# Side-chain requirements of a minibinder against TusC

The site on the bacterial sulfurtransferase TusC posed a mixed chemical problem: aromatic and small residues on its helices lay beside exposed carboxylates. A partner had to cover nonpolar surface while compensating any polar groups that it stripped of water.

Target sequence: MAATGKKVMVTVRKAPHGSIYVQESIEVMFIFATYDMDLSVVFMDDGVLALHPGQDTKGLGIKGFMASLGALVDWEVTKVYVDRQSLKERNIAEDAIISIGKDEETDAPIRPKVLDSAEIAAMMAVQHSLVSF

Starting 70-residue minibinder: SEELERYLERLDRLIDQLANATDPAEIERLINELSYVLVRAYMTAETEEEYKRVARHYKAYRRAFRAALQ

The binder faced TusC with its second and third helices. Each mutant was built on the running best and compared with it. All structures and binding outcomes were computed predictions, and none was tested by experiment.

## 1. Y42E/F65P

Binder Tyr42, in helix 2, lay against target Phe30 and Trp75 and hydrogen-bonded to target Ser68; binder Phe65, in helix 3, touched target Asp36. Replacing both was predicted to diminish binding greatly, and no reliable complex emerged. A charge beside aromatic rings or a proline within a helix could each have been responsible.

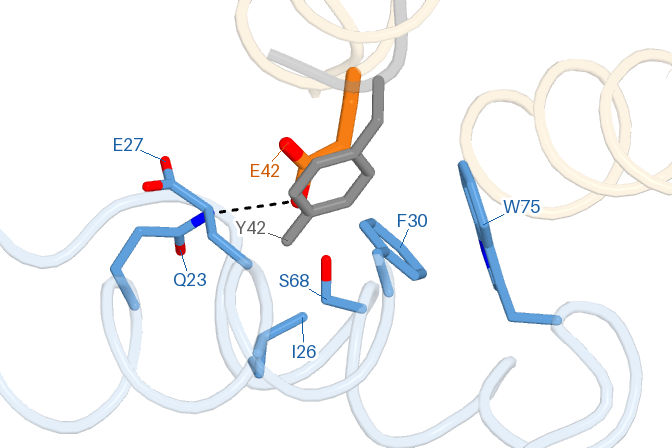
Y42E near target Phe30, Ser68 and Trp75, with the old side chain gray, the new one orange and target residues blue. Here and below, any dashes link polar atoms that lie close in one sampled model; the text follows the consensus of the predictions, so the two can differ.

## 2. R62K

In helix 3, binder Arg62 formed salt bridges with target Asp36 and Glu76 and a hydrogen bond to the backbone of target Ala33. Lysine was predicted to boost binding, and R62K was carried forward. It kept these polar interactions, while binder Arg66 gained a salt bridge to target Asp36. The smaller cationic group may have left its neighbour more room.

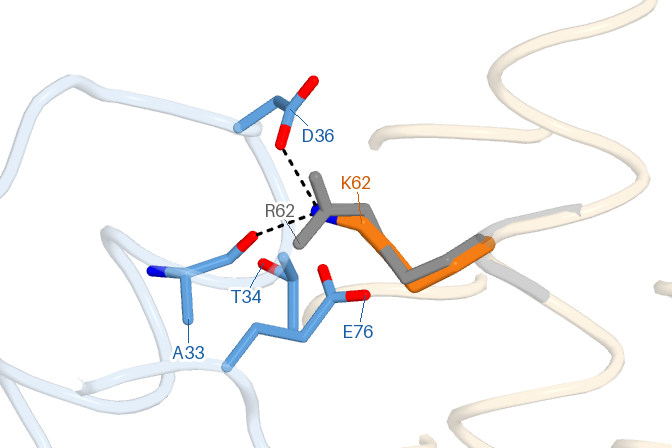
R62K beside target Ala33, Asp36 and Glu76.

## 3. Y42F/Y58F

Both binder tyrosines combined packing with hydrogen bonds, Tyr42 bonding to target Ser68 and Tyr58, in helix 3, to the backbone of target Ala33 and Trp75. A large boost in binding was predicted, and both mutations joined the running best. The rings kept their packing without those bonds, and binder Phe58 and Lys62 now pressed against target Glu76. One or both hydroxyls may have cost more to bury than their bonds repaid.

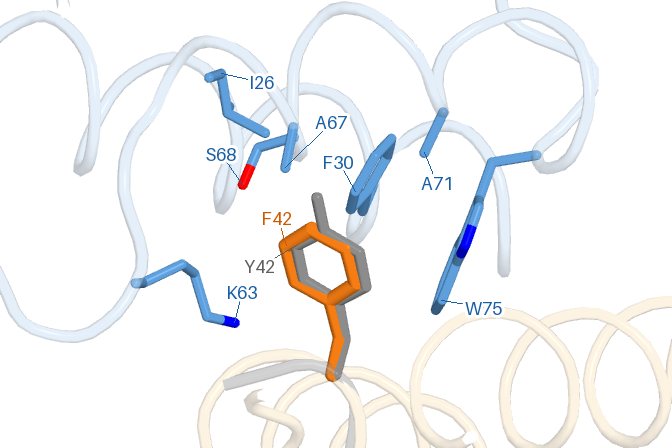
Y42F among target Phe30, Ser68 and Trp75.

## 4. R66T

Binder Arg66, late in helix 3, paired with target Asp36 and Glu76. Threonine sharply diminished predicted binding. The binder could no longer be placed with confidence, plausibly because a short, neutral side chain could not bridge the carboxylates.

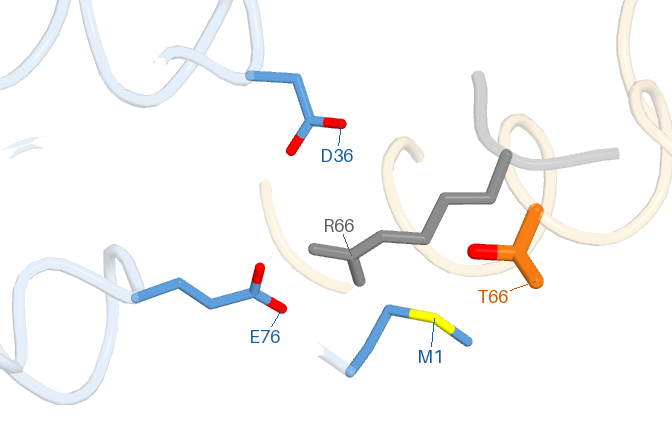
R66T near target Met1, Asp36 and Glu76.

## 5. Y51S

Binder Tyr51, early in helix 3, rested on target Ala67. Predicted binding was essentially unchanged with serine, which was not adopted. The new residue only grazed target Lys63, while binder Lys52 gained a salt bridge to target Asp74. Either the ring contributed little or the new ion pair offset its loss.

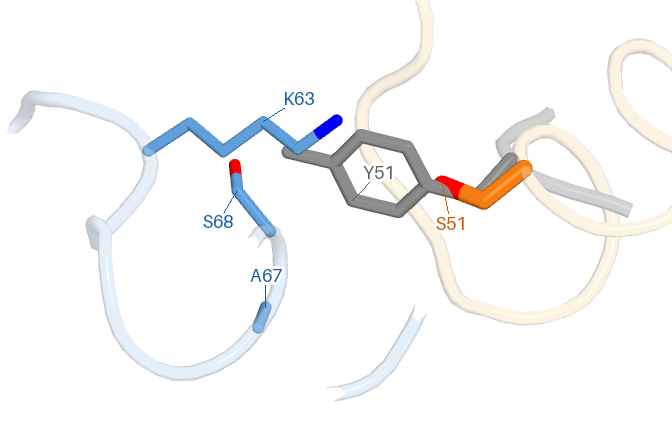
Y51S near target Lys63, Ala67 and Ser68.

## 6. K62R

This reversion replaced binder Lys62, which engaged target Ala33, Asp36 and Glu76. It was predicted to diminish binding. Arginine kept the salt bridges but lacked the backbone hydrogen bond; binder Arg66 also lost its bridge to target Asp36, and binder Phe65 left target Tyr35. As mutant 2 suggested, lysine seemed the better fit.

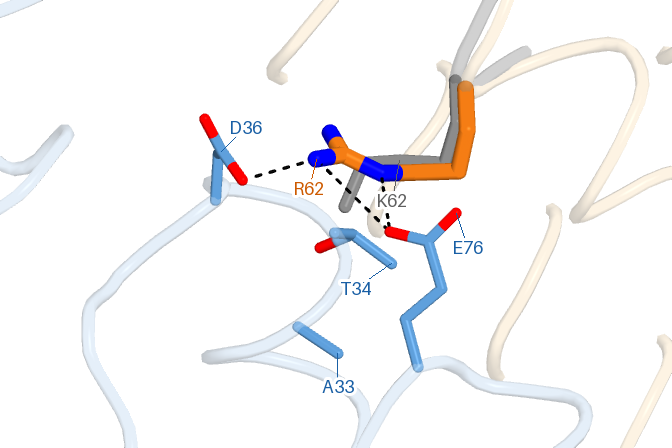
K62R beside target Ala33, Asp36 and Glu76.

## 7. E49A/Y51S

Binder Glu49, in helix 3, had no persistent partner on TusC, whereas binder Tyr51 touched target Ala67. The pair left predicted binding about level and was not retained. Neither new residue held a contact, and the bridge from binder Lys52 to target Asp74 reappeared, suggesting that E49A added little to Y51S.

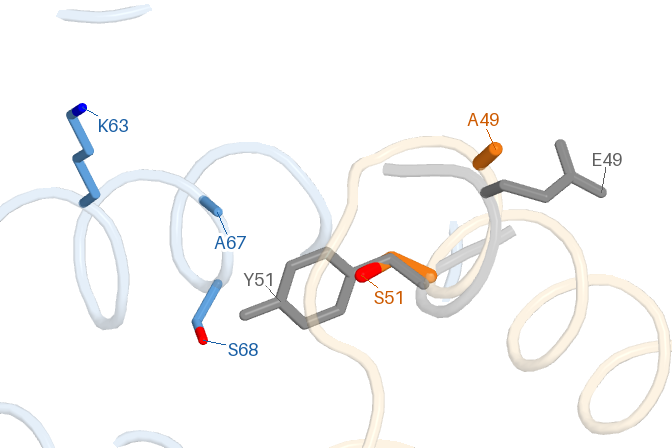
E49A/Y51S with target Lys63, Ala67 and Ser68.

## 8. S35D/Y51F

Binder Ser35, in helix 2, hydrogen-bonded to target Thr34 and lay against target Tyr35; binder Tyr51 contacted target Ala67. Binding was predicted to diminish greatly. The aspartate touched both of serine's partners without the hydrogen bond, and the phenylalanine moved to target Trp75. Binder Ile31 and Asn32 lost hold of target Tyr35. A partly buried carboxylate may have shifted helix 2, although neither mutation was tested alone.

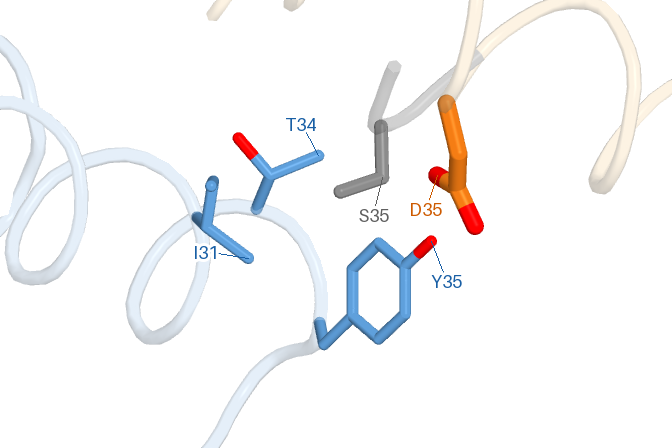
S35D beside target Ile31, Thr34 and Tyr35.

## 9. E49A

Binder Glu49, which made no lasting target contact, was here mutated alone. No appreciable change in binding was predicted, so the running best stood. Alanine likewise stayed clear of TusC, consistent with a position outside the interface, although binder Lys62 lost its packing against target Glu76.

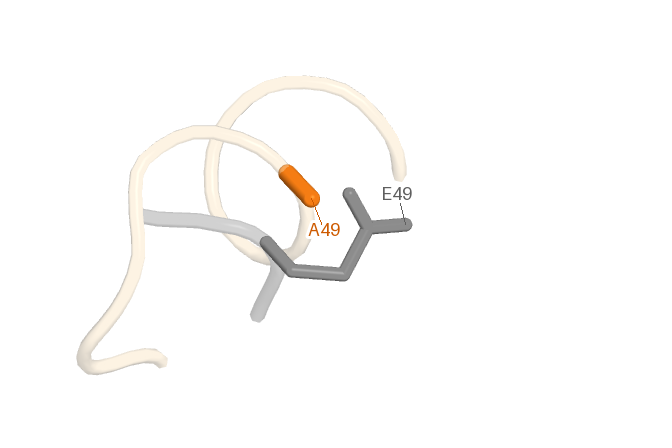
E49A, with no target residue near enough to be drawn.

## 10. K59R/Y61L

In helix 3, binder Lys59 brushed target Asp74 and Glu104, while binder Tyr61 covered target Thr34 and hydrogen-bonded to its backbone. The mutations severely diminished predicted binding, leaving no dependable arrangement of the chains. Leucine's inability to form that bond was a likely cause, but an effect of arginine could not be excluded.

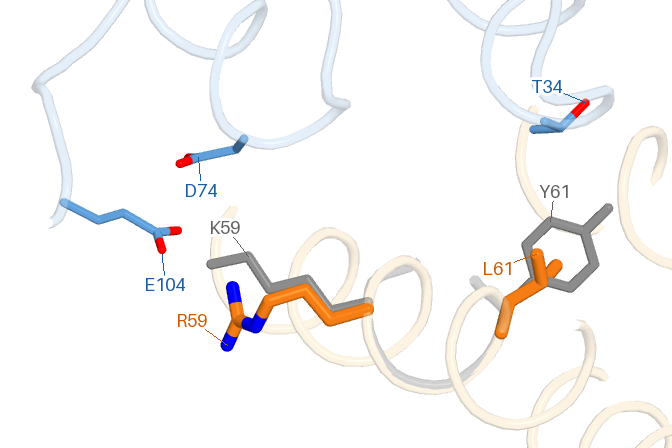
K59R/Y61L laid onto the earlier design's pose, with target Thr34, Asp74 and Glu104.

## 11. I31N/K62Y

Binder Ile31, in helix 2, sat against target Met1 and Tyr35, and binder Lys62 linked target Ala33, Asp36 and Glu76. This mutant was predicted to diminish binding markedly. The binder adopted a different pose, in which neither new residue steadily touched TusC. Losing a hydrophobic contact, a charged anchor or both probably undermined the earlier placement.

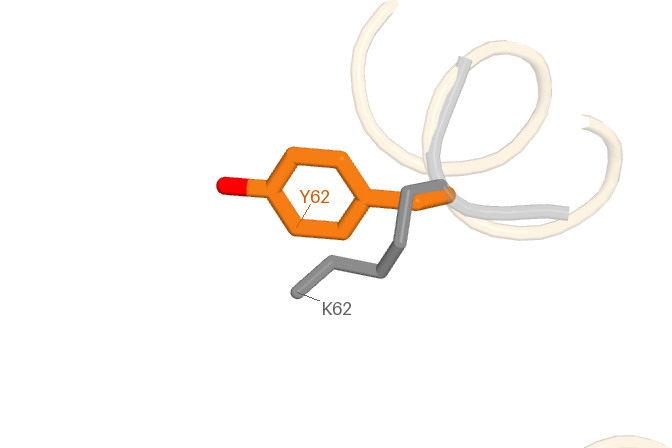
K62Y, with the old binder laid onto the new pose and no target residue close enough to be drawn.

## 12. S35Q/K62Q

Glutamine replaced both binder Ser35, which bonded to target Thr34, and binder Lys62, which bridged target Asp36 and Glu76. Predicted binding diminished steeply, and the binder's position became uncertain. Glutamine may have been too bulky at the first site, and it offered no charge at the second.

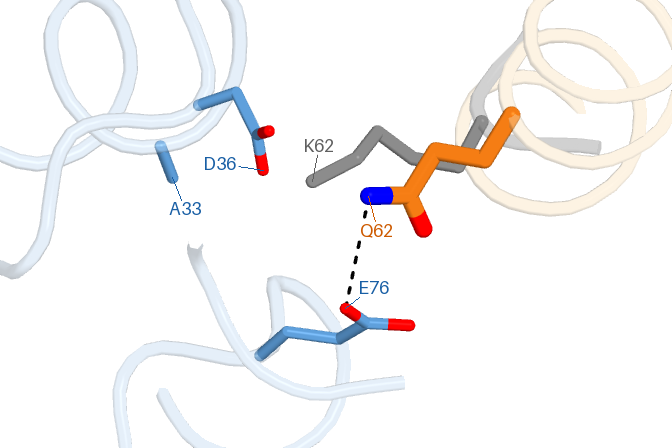
K62Q near target Ala33, Asp36 and Glu76.

## 13. E28A/F58N

Binder Glu28, in helix 2, touched target Met1, whereas binder Phe58 nestled among target Ala33, Thr34, Trp75 and Glu76. Together the mutations were predicted to diminish binding greatly. No trustworthy complex was obtained. Removal of the extensively packed ring seemed the likelier cause, though it was not isolated.

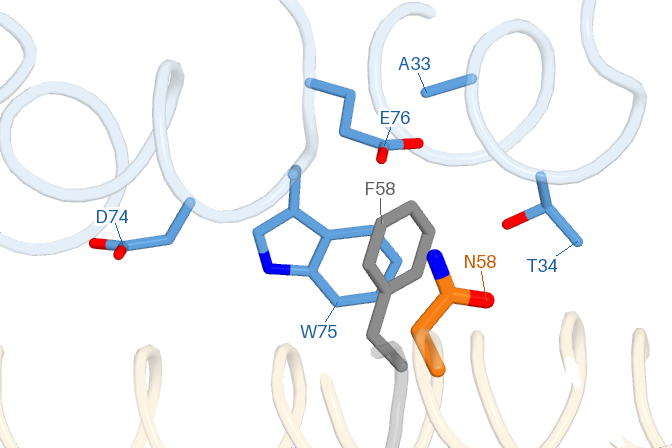
F58N among target Ala33, Thr34, Trp75 and Glu76.

## 14. K62H

Binder Lys62 reached both the backbone of target Ala33 and the carboxylates of target Asp36 and Glu76. With histidine, binding was predicted to diminish. Hydrogen bonds replaced the salt bridges, and the backbone bond disappeared. A shorter, mostly neutral side chain was apparently only a partial substitute.

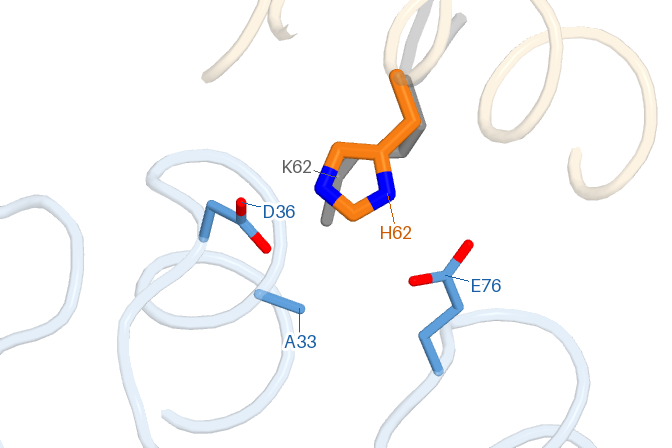
K62H beside target Ala33, Asp36 and Glu76.

## 15. K62F/F65S

Binder Lys62 paired with target Asp36 and Glu76, and one turn along, binder Phe65 covered target Tyr35 and Asp36. The prediction was for greatly diminished binding, with no well-defined docking geometry. The lost charge at position 62 and the lost ring at 65 may both have contributed.

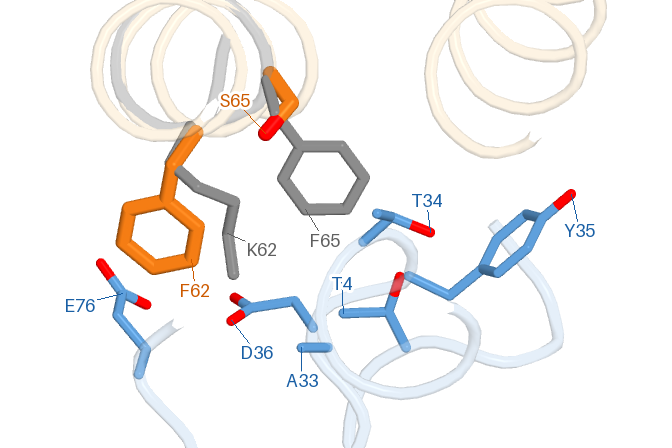
K62F/F65S laid onto the earlier design's pose, with target Tyr35, Asp36 and Glu76.

## 16. S35I/R66N

Binder Ser35 hydrogen-bonded to target Thr34, and binder Arg66 formed ion pairs with target Asp36 and Glu76. Changing both strongly diminished predicted binding. Isoleucine touched only target Tyr35, and asparagine found no stable partner. As in mutant 8, binder Ile31 and Asn32 parted from target Tyr35, hinting that larger residues at position 35 displaced helix 2. However, mutant 4 suggested that losing the arginine could have sufficed.

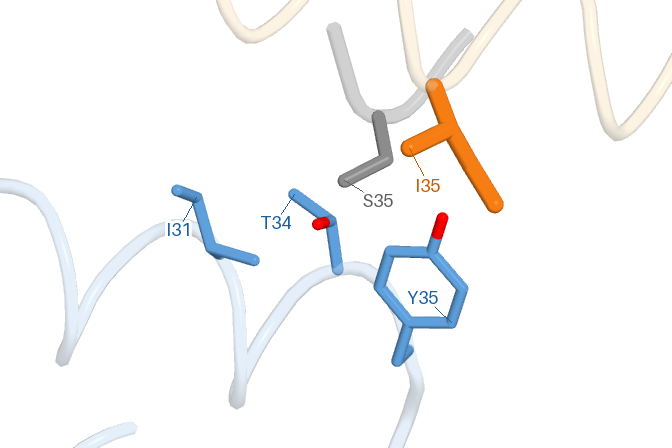
S35I beside target Ile31, Thr34 and Tyr35.

## 17. F42Q/Y51S

Binder Phe42 lay against target Phe30, Ser68 and Trp75, and binder Tyr51 against target Ala67. The pair was predicted to boost binding, and this mutant became the running best. Glutamine still contacted both aromatic residues and added a hydrogen bond to target Trp75. Binder Val39 gained packing on target Glu27, binder Met43 reached target Phe30, and binder Lys52 paired with target Asp74. Because Y51S alone had been neutral, the gain probably came from glutamine, possibly helped by the smaller residue at 51.

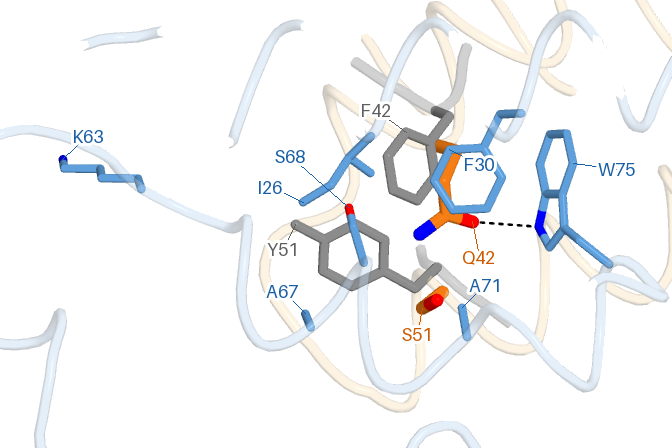
F42Q/Y51S with target Phe30, Ala67, Ala71 and Trp75.

## 18. Q42Y/F58Y

Tyrosines were restored at binder Gln42, which contacted target Phe30 and Trp75, and binder Phe58, which contacted target Ala33, Thr34, Trp75 and Glu76. Predicted binding was greatly diminished. Binder Tyr42 hydrogen-bonded to target Lys63 and Ser68 instead of Trp75, and binder Tyr58 to the backbone of target Ala33, but binder Ser35, Leu38 and Val39 each lost some packing. In line with mutant 3, accommodating the hydroxyls seemed to cost more than their bonds returned.

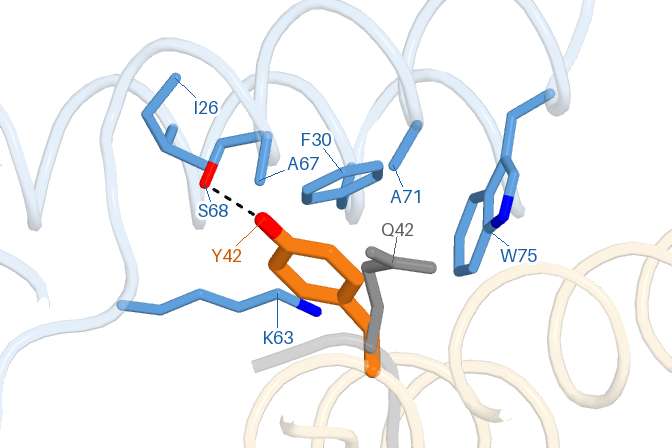
Q42Y among target Phe30, Lys63, Ser68 and Trp75.

## The resulting design and the preferences of TusC

The best design overall was mutant 17, which differed from the start by Y42Q/Y51S/Y58F/R62K. Its interface was modelled with confidence, and it was predicted to bind far better than the starting design.

Final sequence: SEELERYLERLDRLIDQLANATDPAEIERLINELSYVLVRAQMTAETEEESKRVARHFKAYKRAFRAALQ

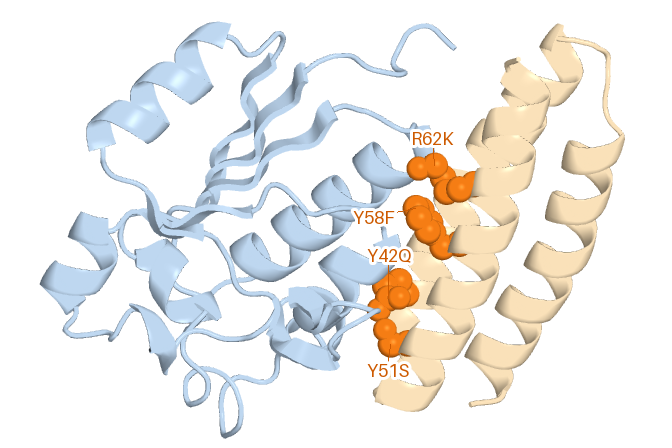
The final complex, with the target pale blue, the binder pale orange and the side chains of Y42Q/Y51S/Y58F/R62K as orange spheres.

The predictions favored cations at binder positions 62 and 66, facing target Asp36 and Glu76: lysine over arginine or histidine at 62, and arginine at 66. Around target Phe30 and Trp75, they favored glutamine at binder position 42, which both packed and hydrogen-bonded, together with phenylalanine at 58. Near target Thr34 and Tyr35, they favored keeping the binder's small hydrogen-bonding Ser35, hydrophobic Ile31 and aromatic Tyr61 and Phe65, although that evidence came only from paired mutations. Binder positions 49 and 51 tolerated small residues.

The predictions argued against removing either cation, enlarging residue 35, placing proline in helix 3, or carrying tyrosine at both 42 and 58. Overall, they favored close packing and matched charges over additional hydroxyl groups.